Q: What are the two sequences, target and starting binder?

A: The target is ribonuclease H from Holosporaceae, possibly one domain of it; enzymes of this family cut the RNA strand of RNA-DNA hybrids.
Target sequence: MTKWHLITDGSCLGNPGKGGWAFILTNEEIETIKSGYEETTTNNRMELQALISGLKLFASKYDNPLTVTMDSQYILNGIKSWMANWKKNNWKTSAKTAVKNQDLWQELDKTMNNMKLSFNWTRGHNGHILHDRVDVIARCAATQHARCQCA
Starting binder, a 63-residue minibinder: MTAEEALEIGRDGIEAGKIEDAYLVALQYVDDGNELTEEIRAAFAEIARRYNSEELRRKLRSL

Predicted starting complex, target first:
């Protein structure tokens, strides 16, 4: 059975500021790396974009189970716990304000539909080889590769 | 989310420099109507200070 892994990260140089996202999609034999840049964004918007982009690529090619690894407790708690209530409450908090990053959360929800996903958390900068690599790639993207050492 | 989890995420975000992550978790924890113990209030006030968020500060005062 082929085991697929998606590793994601986002980076941002300010709040808001220039940001980058990246993912590595791999099955132990092949590895696909993608990244992107946004001029004005935040860290967690880039984290969401990395996840959305990786899932879309995977879904376009495969129907296998996919294990996702990231260092965002915000995103993982959104997926595990908060999205069900946000959807039930028309994407409003209990305080009747709009859910933060609602646009990307709605896109993520649509993207995840009918996928077979498992989620793992890893602490950032903590020796997880692929996550440390994707972190470097996301930071390189945020600088538009001006200081990138990932070549 | 439990109070213990929220405190751990807050501490980790401060130590790791992931303050926006800690801020967004804290904001959602409050918006979900969870009980705010003295320990939670102190931790979230520090997050609000580091992220410089008047929104989180205001929500902590109103409870």
């Amino acid at each position: 059975m082929t085991k697929w892994h998606l590793i994601t990260d986002g980076s941002c140089l300010g709040n808001p500021g220039k940001g980058g996202w990246a993912f590595i999609l791999t099955n132990e034999e092949i590895e696909t790396i993608k990244s992107g840049y946004e001029e004005t964004t935040t860290n967690n918007r880039m984290e969401l974009q990395a996840l959305i982009s990786g899932l879309k690529l995977f879904a376009s090619k495969y129907d296998n189970p996919l294990t996702v690894t990231m260092d965002s407790q915000y995103i993982l708690n959104g997926i595990k716990s908060w999205m069900a209530n946000w959807k039930k409450n028309n994407w409003k908090t209990s305080a009747k304000t709009a859910v933060k990053n609602q646009d990307l959360w709605q896109e993520l929800d649509k993207t995840m539909n009918n996928m077979k996903l498992s989620f793992n958390w890893t602490r950032g900068h903590n020796g997880h080889i692929l996550h440390d690599r994707v972190d470097v790639i996301a930071r390189c993207a945020a600088t538009q590769h001006a200081r990138c050492q990932c070549a | 989310m439990t109070a213990e989890e929220a405190l751990e995420i807050g501490r980790d975000g401060i130590e790791a420099g992931k303050i926006e992550d800690a801020y967004l978790v804290a904001l959602q924890y409050v918006d979900d109507g969870n009980e705010l113990t003295e320990e939670i209030r102190a931790a979230f006030a520090e997050i609000a200070r580091r992220y410089n968020s008047e929104e989180l500060r205001r929500k902590l005062r109103s409870l």

Q: Where does the binder sit, and how solid is this knowledge?

A: All structures and binding effects discussed here are computed predictions; none has been measured. The modelled site includes target helix residues Asn43, Asn44, Gln73, Tyr74, Asn77, Trp82 and Trp86, plus loop residues such as Asn15, Thr42, Asp71, Ser72, Thr93, Ser94, Lys100 and Arg123. Binder helix 2 supplies most of the contacts, from Glu20 to Asp31. Each trial changes the best design so far and is compared with it.

Q: Start with V25I + K59R. Would this variant hurt the binder's grip on the target?

A: Yes, it is predicted to weaken binding, so the starting design stays. Binder Val25, in helix 2, packs on target Tyr74 and Trp82; Ile25 keeps both and adds Gln73. Lys59, in helix 4, is only marginally near Ala95, and Arg59 finds no lasting partner. Elsewhere, binder Glu20 loses its hydrogen bond to Thr42. Perhaps the slightly larger Ile25 disturbs its polar neighbours, but the pair isn't separated.

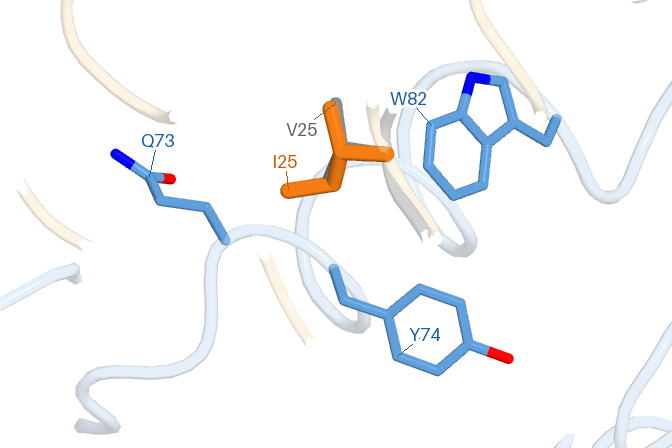
V25I in close-up, with the old side chain gray, the new one orange and target residues Gln73, Tyr74 and Trp82 blue. Here and below, any dashes link polar atoms that lie close in one sampled model; the discussion ignores those that don't recur across predictions.

Q: Does D12E + E20S + L27A do anything to binding at all?

A: Yes, the prediction is that it weakens it, and the substitutions are dropped. Glu12 keeps Asp12's salt bridge with target Arg123 and also touches Trp121. In helix 2, Glu20 hydrogen-bonds to Thr42 and Asn44 and to the backbone of Asn43 and Asn44, while Ser20 merely grazes the two asparagines. Leu27 packs on Lys100; Ala27 does not. A likely reason is that serine and alanine are too short to replace those contacts.

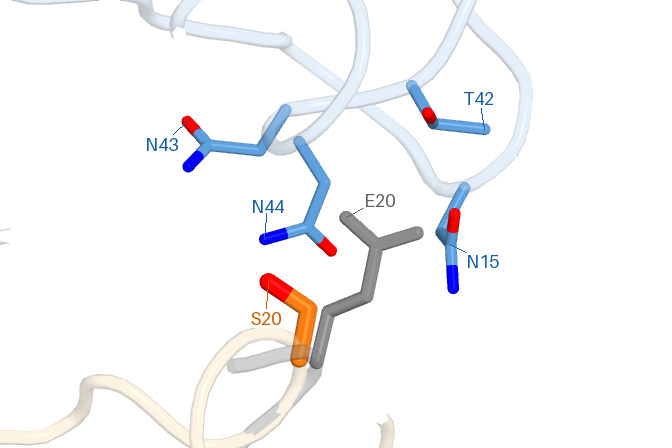
E20S in close-up, with target residues Asn15, Thr42, Asn43 and Asn44.

Q: Does the D21I + D32H variant hold on to the target more tightly?

A: Seemingly not; its predicted grip loosens greatly, and the best design so far is unchanged. Binder Asp21, in helix 2, hydrogen-bonds to Ser72 and to the backbone of Tyr74, and packs on Tyr74. Asp32 is just within reach of Trp82. The variant gives no reliable placement, so its new contacts are unknown. Isoleucine cannot hydrogen-bond through its side chain, which may be part of the loss.

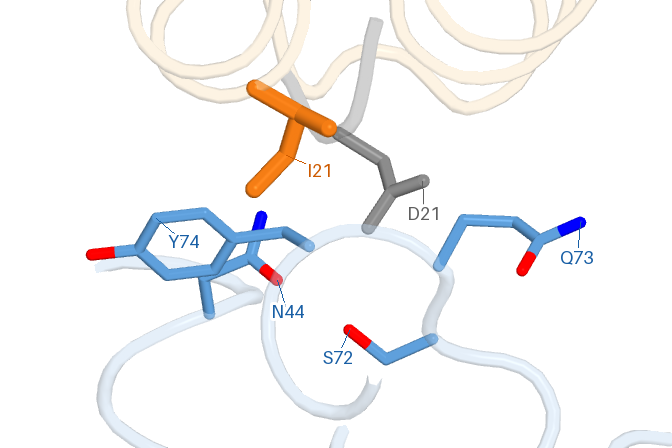
D21I laid onto the earlier design's pose, with target residues Asn44, Ser72, Gln73 and Tyr74.

Q: Determine whether binding rises after E20Q + V25I.

A: No, it is predicted to fall, and by a large margin; neither substitution is kept. Glu20 offers its hydrogen bonds to Thr42, Asn43 and Asn44, and Val25 its packing on Tyr74 and Trp82. Glutamine is close to glutamate in size and still polar, but lacks the negative charge. Whether that matters is unclear, since the partners listed are uncharged and the model is unsure where this variant sits.

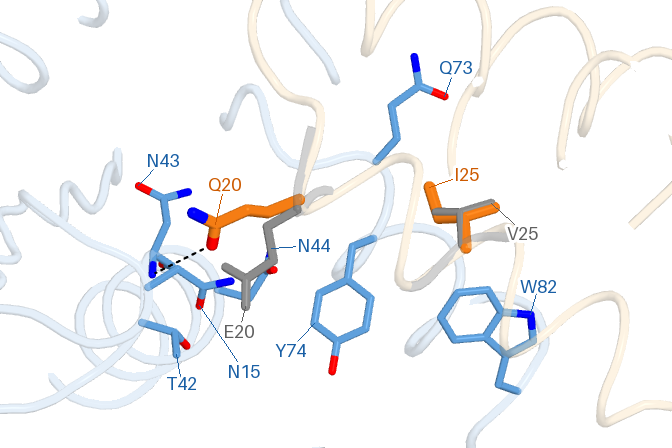
E20Q and V25I in close-up, with target residues Asn15, Thr42, Asn43, Asn44, Gln73, Tyr74 and Trp82.

Q: After D21H + L27F + E55V, is binding to the target going down?

A: Yes, it goes far down in the predictions, and the best design so far stands. Three contacts are at stake: Asp21 with Ser72 and Tyr74, Leu27 packing on Lys100, and Glu55, in helix 4, forming a salt bridge with that same Lys100. Valine has no charge to offer the lysine, a plausible part of the loss. The variant's own pose can't be trusted, so the three shares remain unknown.

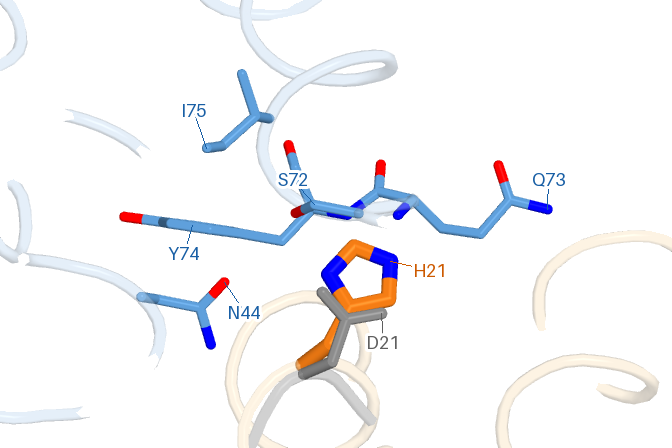
D21H laid onto the earlier design's pose, with target residues Asn44, Ser72, Gln73, Tyr74 and Ile75.

Q: Would the D21L + L27H variant hurt the binder's grip?

A: Yes, it is expected to weaken binding severely, and it is set aside. The same two helix 2 positions are involved: Asp21 at Ser72 and Tyr74, Leu27 against Lys100. Leucine brings no polar group to position 21, so the hydrogen bonds there would probably go. No dependable pose shows what His27 does.

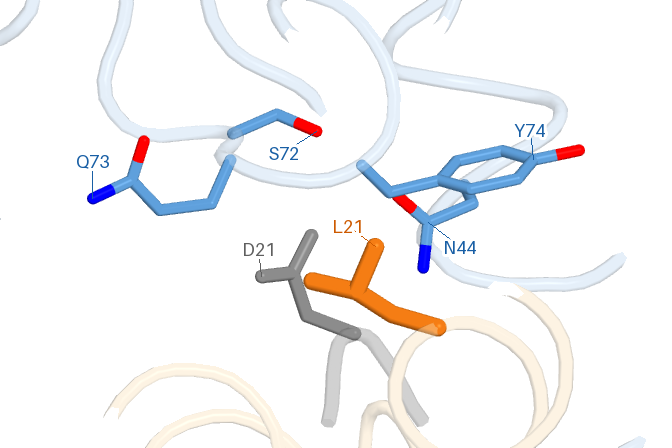
D21L laid onto the earlier design's pose, with target residues Asn44, Ser72, Gln73 and Tyr74.

Q: Does F44Y + I47V do anything to binding at all?

A: Yes, it is predicted to strengthen it, and both substitutions are carried forward. Neither helix 3 position touches the target, before or after. The modelled changes lie elsewhere: binder Glu5 gains a salt bridge with target Lys80, Asp21 now packs on Ser72, and Val25 reaches Gln73. These fit a better grip, but the contacts don't show how positions 44 and 47 bring them about.

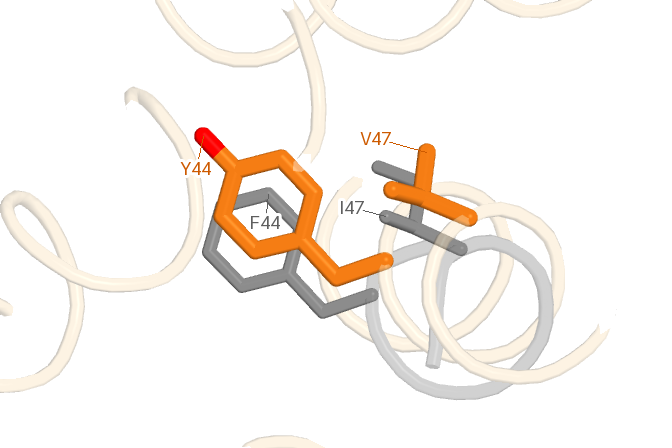
F44Y and I47V in close-up, with no target residue near enough to be drawn.

Q: Does the I14A + Q28E variant hold on more tightly?

A: Seemingly not; its predicted grip loosens a great deal, so the design with Tyr44 and Val47 remains. Ile14, in helix 1, has no target contact. Gln28, in helix 2, packs on Trp82 and Trp86 and hydrogen-bonds to Trp86. A charged glutamate may be less at ease between two large aromatic residues, though the Ile14 change could also contribute, and the pose is unresolved.

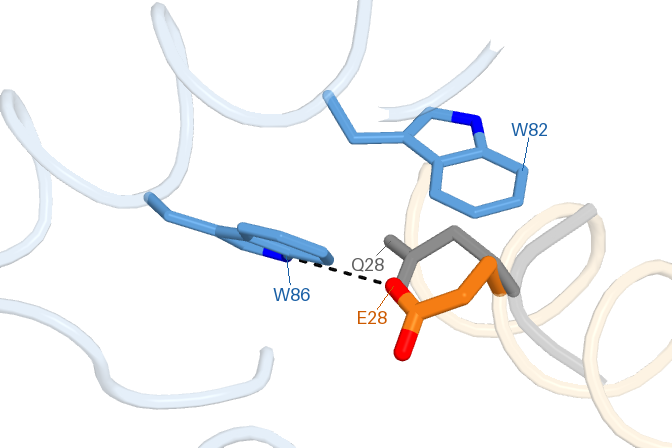
Q28E in close-up, with target residues Trp82 and Trp86.

Q: Determine whether binding rises after L24A + V25M + D32N.

A: No, it is predicted to fall sharply, and nothing is carried forward. Leu24 packs on Asn44, Tyr74 and Lys100; Val25 packs on Gln73, Tyr74 and Trp82; Asp32 sits at the margin near Trp82. Alanine is much smaller than leucine and probably gives up packing. How Met25 and Asn32 behave can't be read from so uncertain a model.

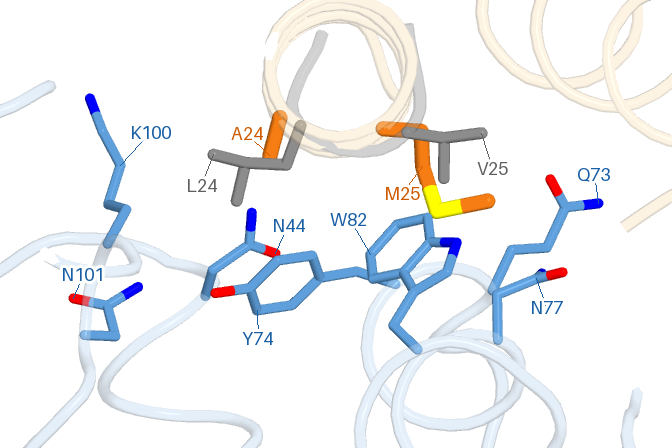
L24A and V25M in close-up, with target residues Asn44, Gln73, Tyr74, Asn77, Trp82, Lys100 and Asn101.

Q: After K18A + E20L, is binding going down?

A: Yes, a large drop is predicted, and the best design so far holds. Lys18, in the loop before helix 2, forms a salt bridge with target Asp71, and Glu20 makes its hydrogen bonds at Thr42, Asn43 and Asn44. Both replacements are nonpolar, so neither side chain can make such contacts, a likely reason for the loss. The trial does not say which matters more.

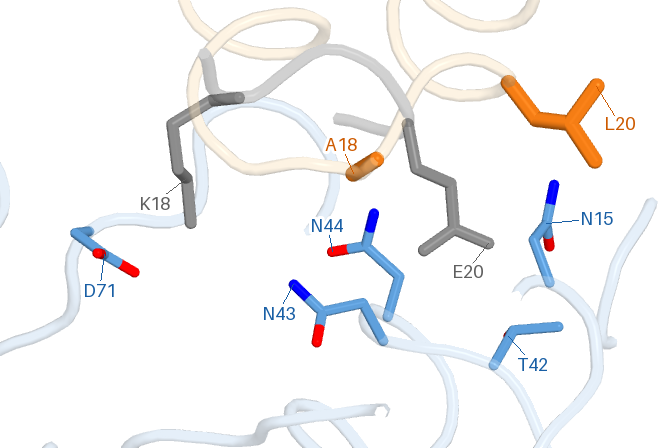
K18A and E20L laid onto the earlier design's pose, with target residues Asn15, Thr42, Asn43, Asn44 and Asp71.

Q: Would the E5D + K18N variant hurt the binder's grip?

A: Yes, binding is predicted to become much weaker, and the variant is not kept. Glu5, in helix 1, pairs with Lys80, and Lys18 with Asp71. Aspartate keeps the charge on a shorter side chain; asparagine has no positive charge for Asp71. Losing that attraction is a reasonable suspect, but no firm pose confirms it.

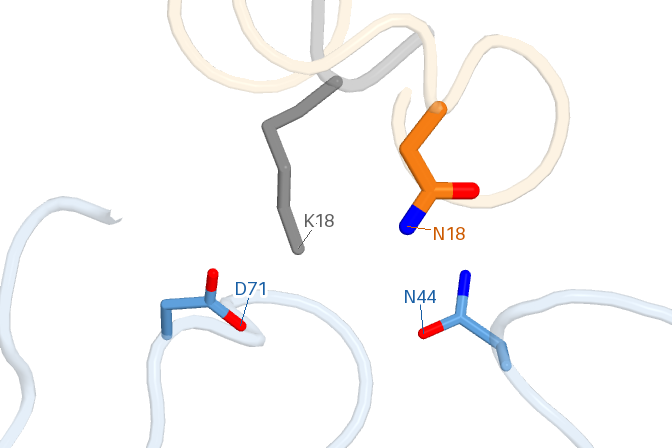
K18N laid onto the earlier design's pose, with target residues Asn44 and Asp71.

Q: Does E20Y + Q28G do anything to binding at all?

A: Yes, it is predicted to weaken it strongly, leaving the best design so far in place. Glu20 serves the Thr42 to Asn44 stretch, and Gln28 the tryptophans at 82 and 86. Glycine has no side chain to pack or hydrogen-bond there, which probably costs contact. Tyrosine is bulkier than glutamate, but its placement is unsettled.

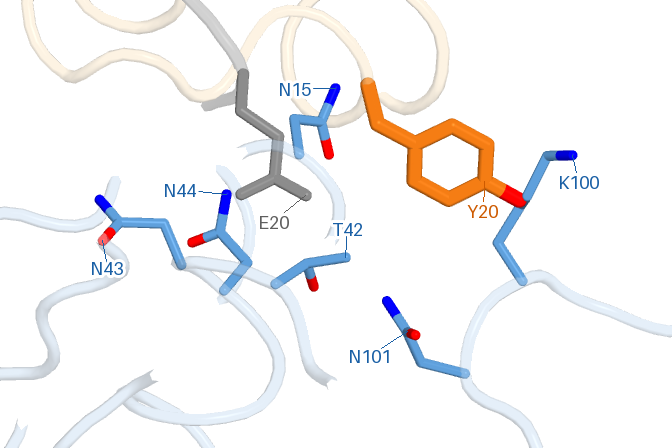
E20Y laid onto the earlier design's pose, with target residues Asn15, Thr42, Asn43, Asn44, Lys100 and Asn101.

Q: Does the A16D + Y29F + D31A variant hold on more tightly?

A: Seemingly not; the predicted grip is far looser, and all three are dropped. Ala16 and Tyr29 have no target contact beforehand. Asp31, late in helix 2, hydrogen-bonds to Ser94 through its backbone, which alanine also possesses, so that contact alone doesn't explain the result. Nor does the model settle on a pose that would.

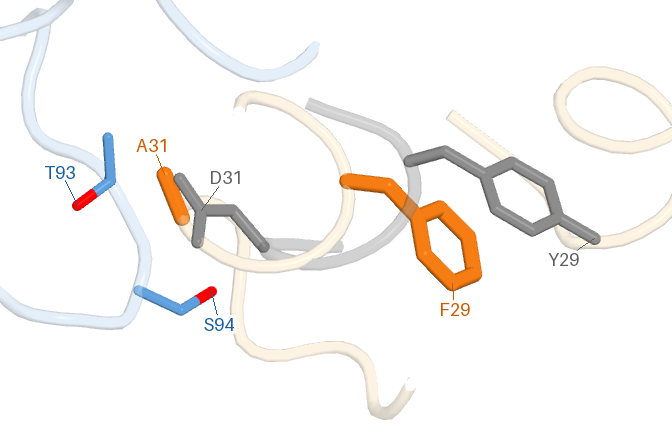
Y29F and D31A in close-up, with target residues Thr93 and Ser94.

Q: Determine whether binding rises after A16D + A43V + L63A.

A: Yes, it is predicted to rise, and these three join Tyr44 and Val47 in the best design so far. Ala16, in helix 1, touches nothing on the target, whereas Asp16 packs on Arg123 and forms a salt bridge with it. That opposite-charge pairing probably helps. Positions 43 and 63 make no target contact in either version, so their share is unknown. A16D also appears in the preceding trial, so its value may depend on its companions.

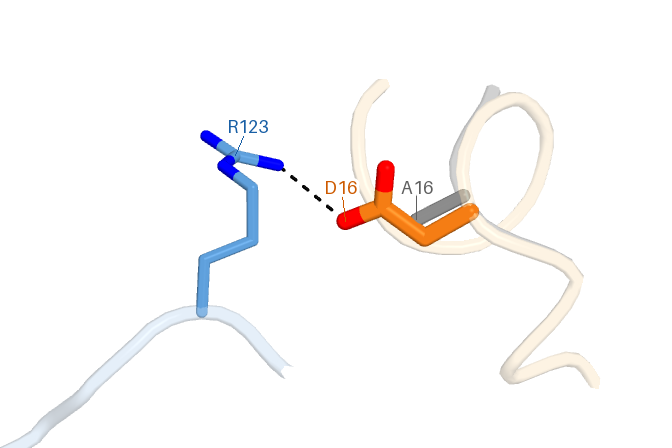
A16D in close-up, with target residue Arg123.

Q: After V25L + D31N, is binding going down?

A: Yes, far down according to the model, so the best design so far is unchanged. Val25 packs on Gln73, Tyr74 and Trp82, and Asp31 lies loosely along Thr93 to Thr97. Leucine is also nonpolar but larger, so a tight fit around position 25 is one possible reason. The pose is too doubtful to test that or to clear Asn31.

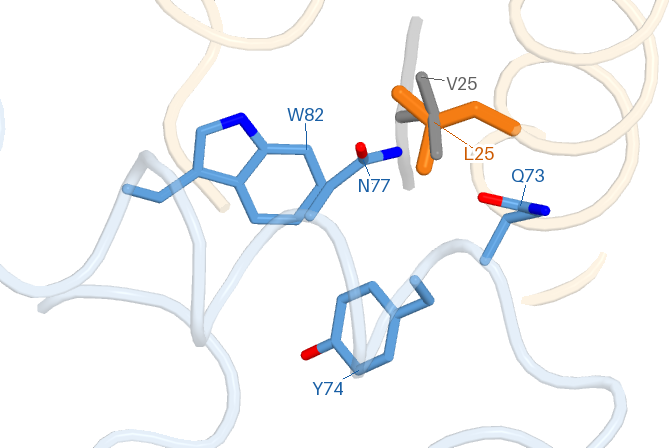
V25L in close-up, with target residues Gln73, Tyr74, Asn77 and Trp82.

Q: Would the I9V + Q28M variant hurt the binder's grip?

A: Yes, it is predicted to weaken binding greatly, and it is rejected. Val9, in helix 1, still packs on Gln73 as Ile9 does. Met28 keeps contact with Trp82 and Trp86 and adds Thr93, but the hydrogen bond to Trp86 disappears. That loss may matter, though it seems small beside so large a drop.

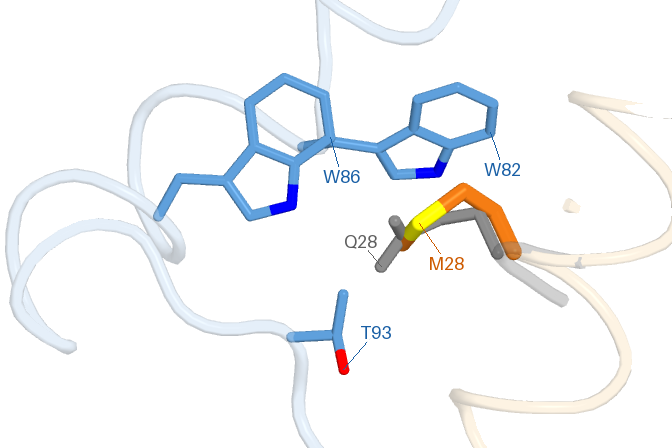
Q28M in close-up, with target residues Trp82, Trp86 and Thr93.

Q: Which design ends up best?

A: The one carrying F44Y + I47V + A16D + A43V + L63A, predicted to bind far better than the starting binder.
Final sequence: MTAEEALEIGRDGIEDGKIEDAYLVALQYVDDGNELTEEIRAVYAEVARRYNSEELRRKLRSA

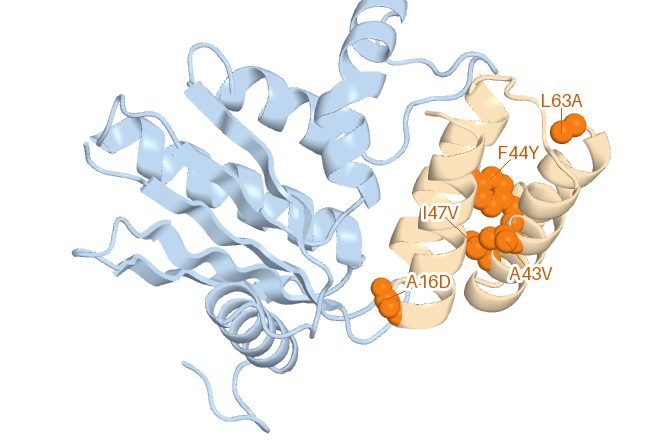
The whole final complex, target pale blue and binder pale orange, with the side chains that differ from the start as orange spheres.

Q: So what does this target want from a binder?

A: The predictions favor a helix 2 that keeps its mix of polar and nonpolar side chains. Position 20 favors glutamate facing Thr42, Asn43 and Asn44: serine, glutamine, leucine and tyrosine all appear in losing variants. Position 21 favors aspartate near Ser72 and Tyr74, with isoleucine, leucine and histidine best avoided. Leu24 and Val25 give nonpolar packing around Tyr74, and even similar replacements at 25 fare badly. Position 28 favors glutamine, which can both pack on the two tryptophans and hydrogen-bond; glutamate, glycine and methionine don't match it.

Around this core, charges should oppose the target's: lysine at 18 for Asp71, acids at 12 and 16 for Arg123, and glutamate at 55 for Lys100, where Leu27 also packs. Every one of these substitutions was tried in company, so the blame at any single position stays provisional. Finally, positions away from the target deserve attention too, since F44Y + I47V is predicted to help without touching it.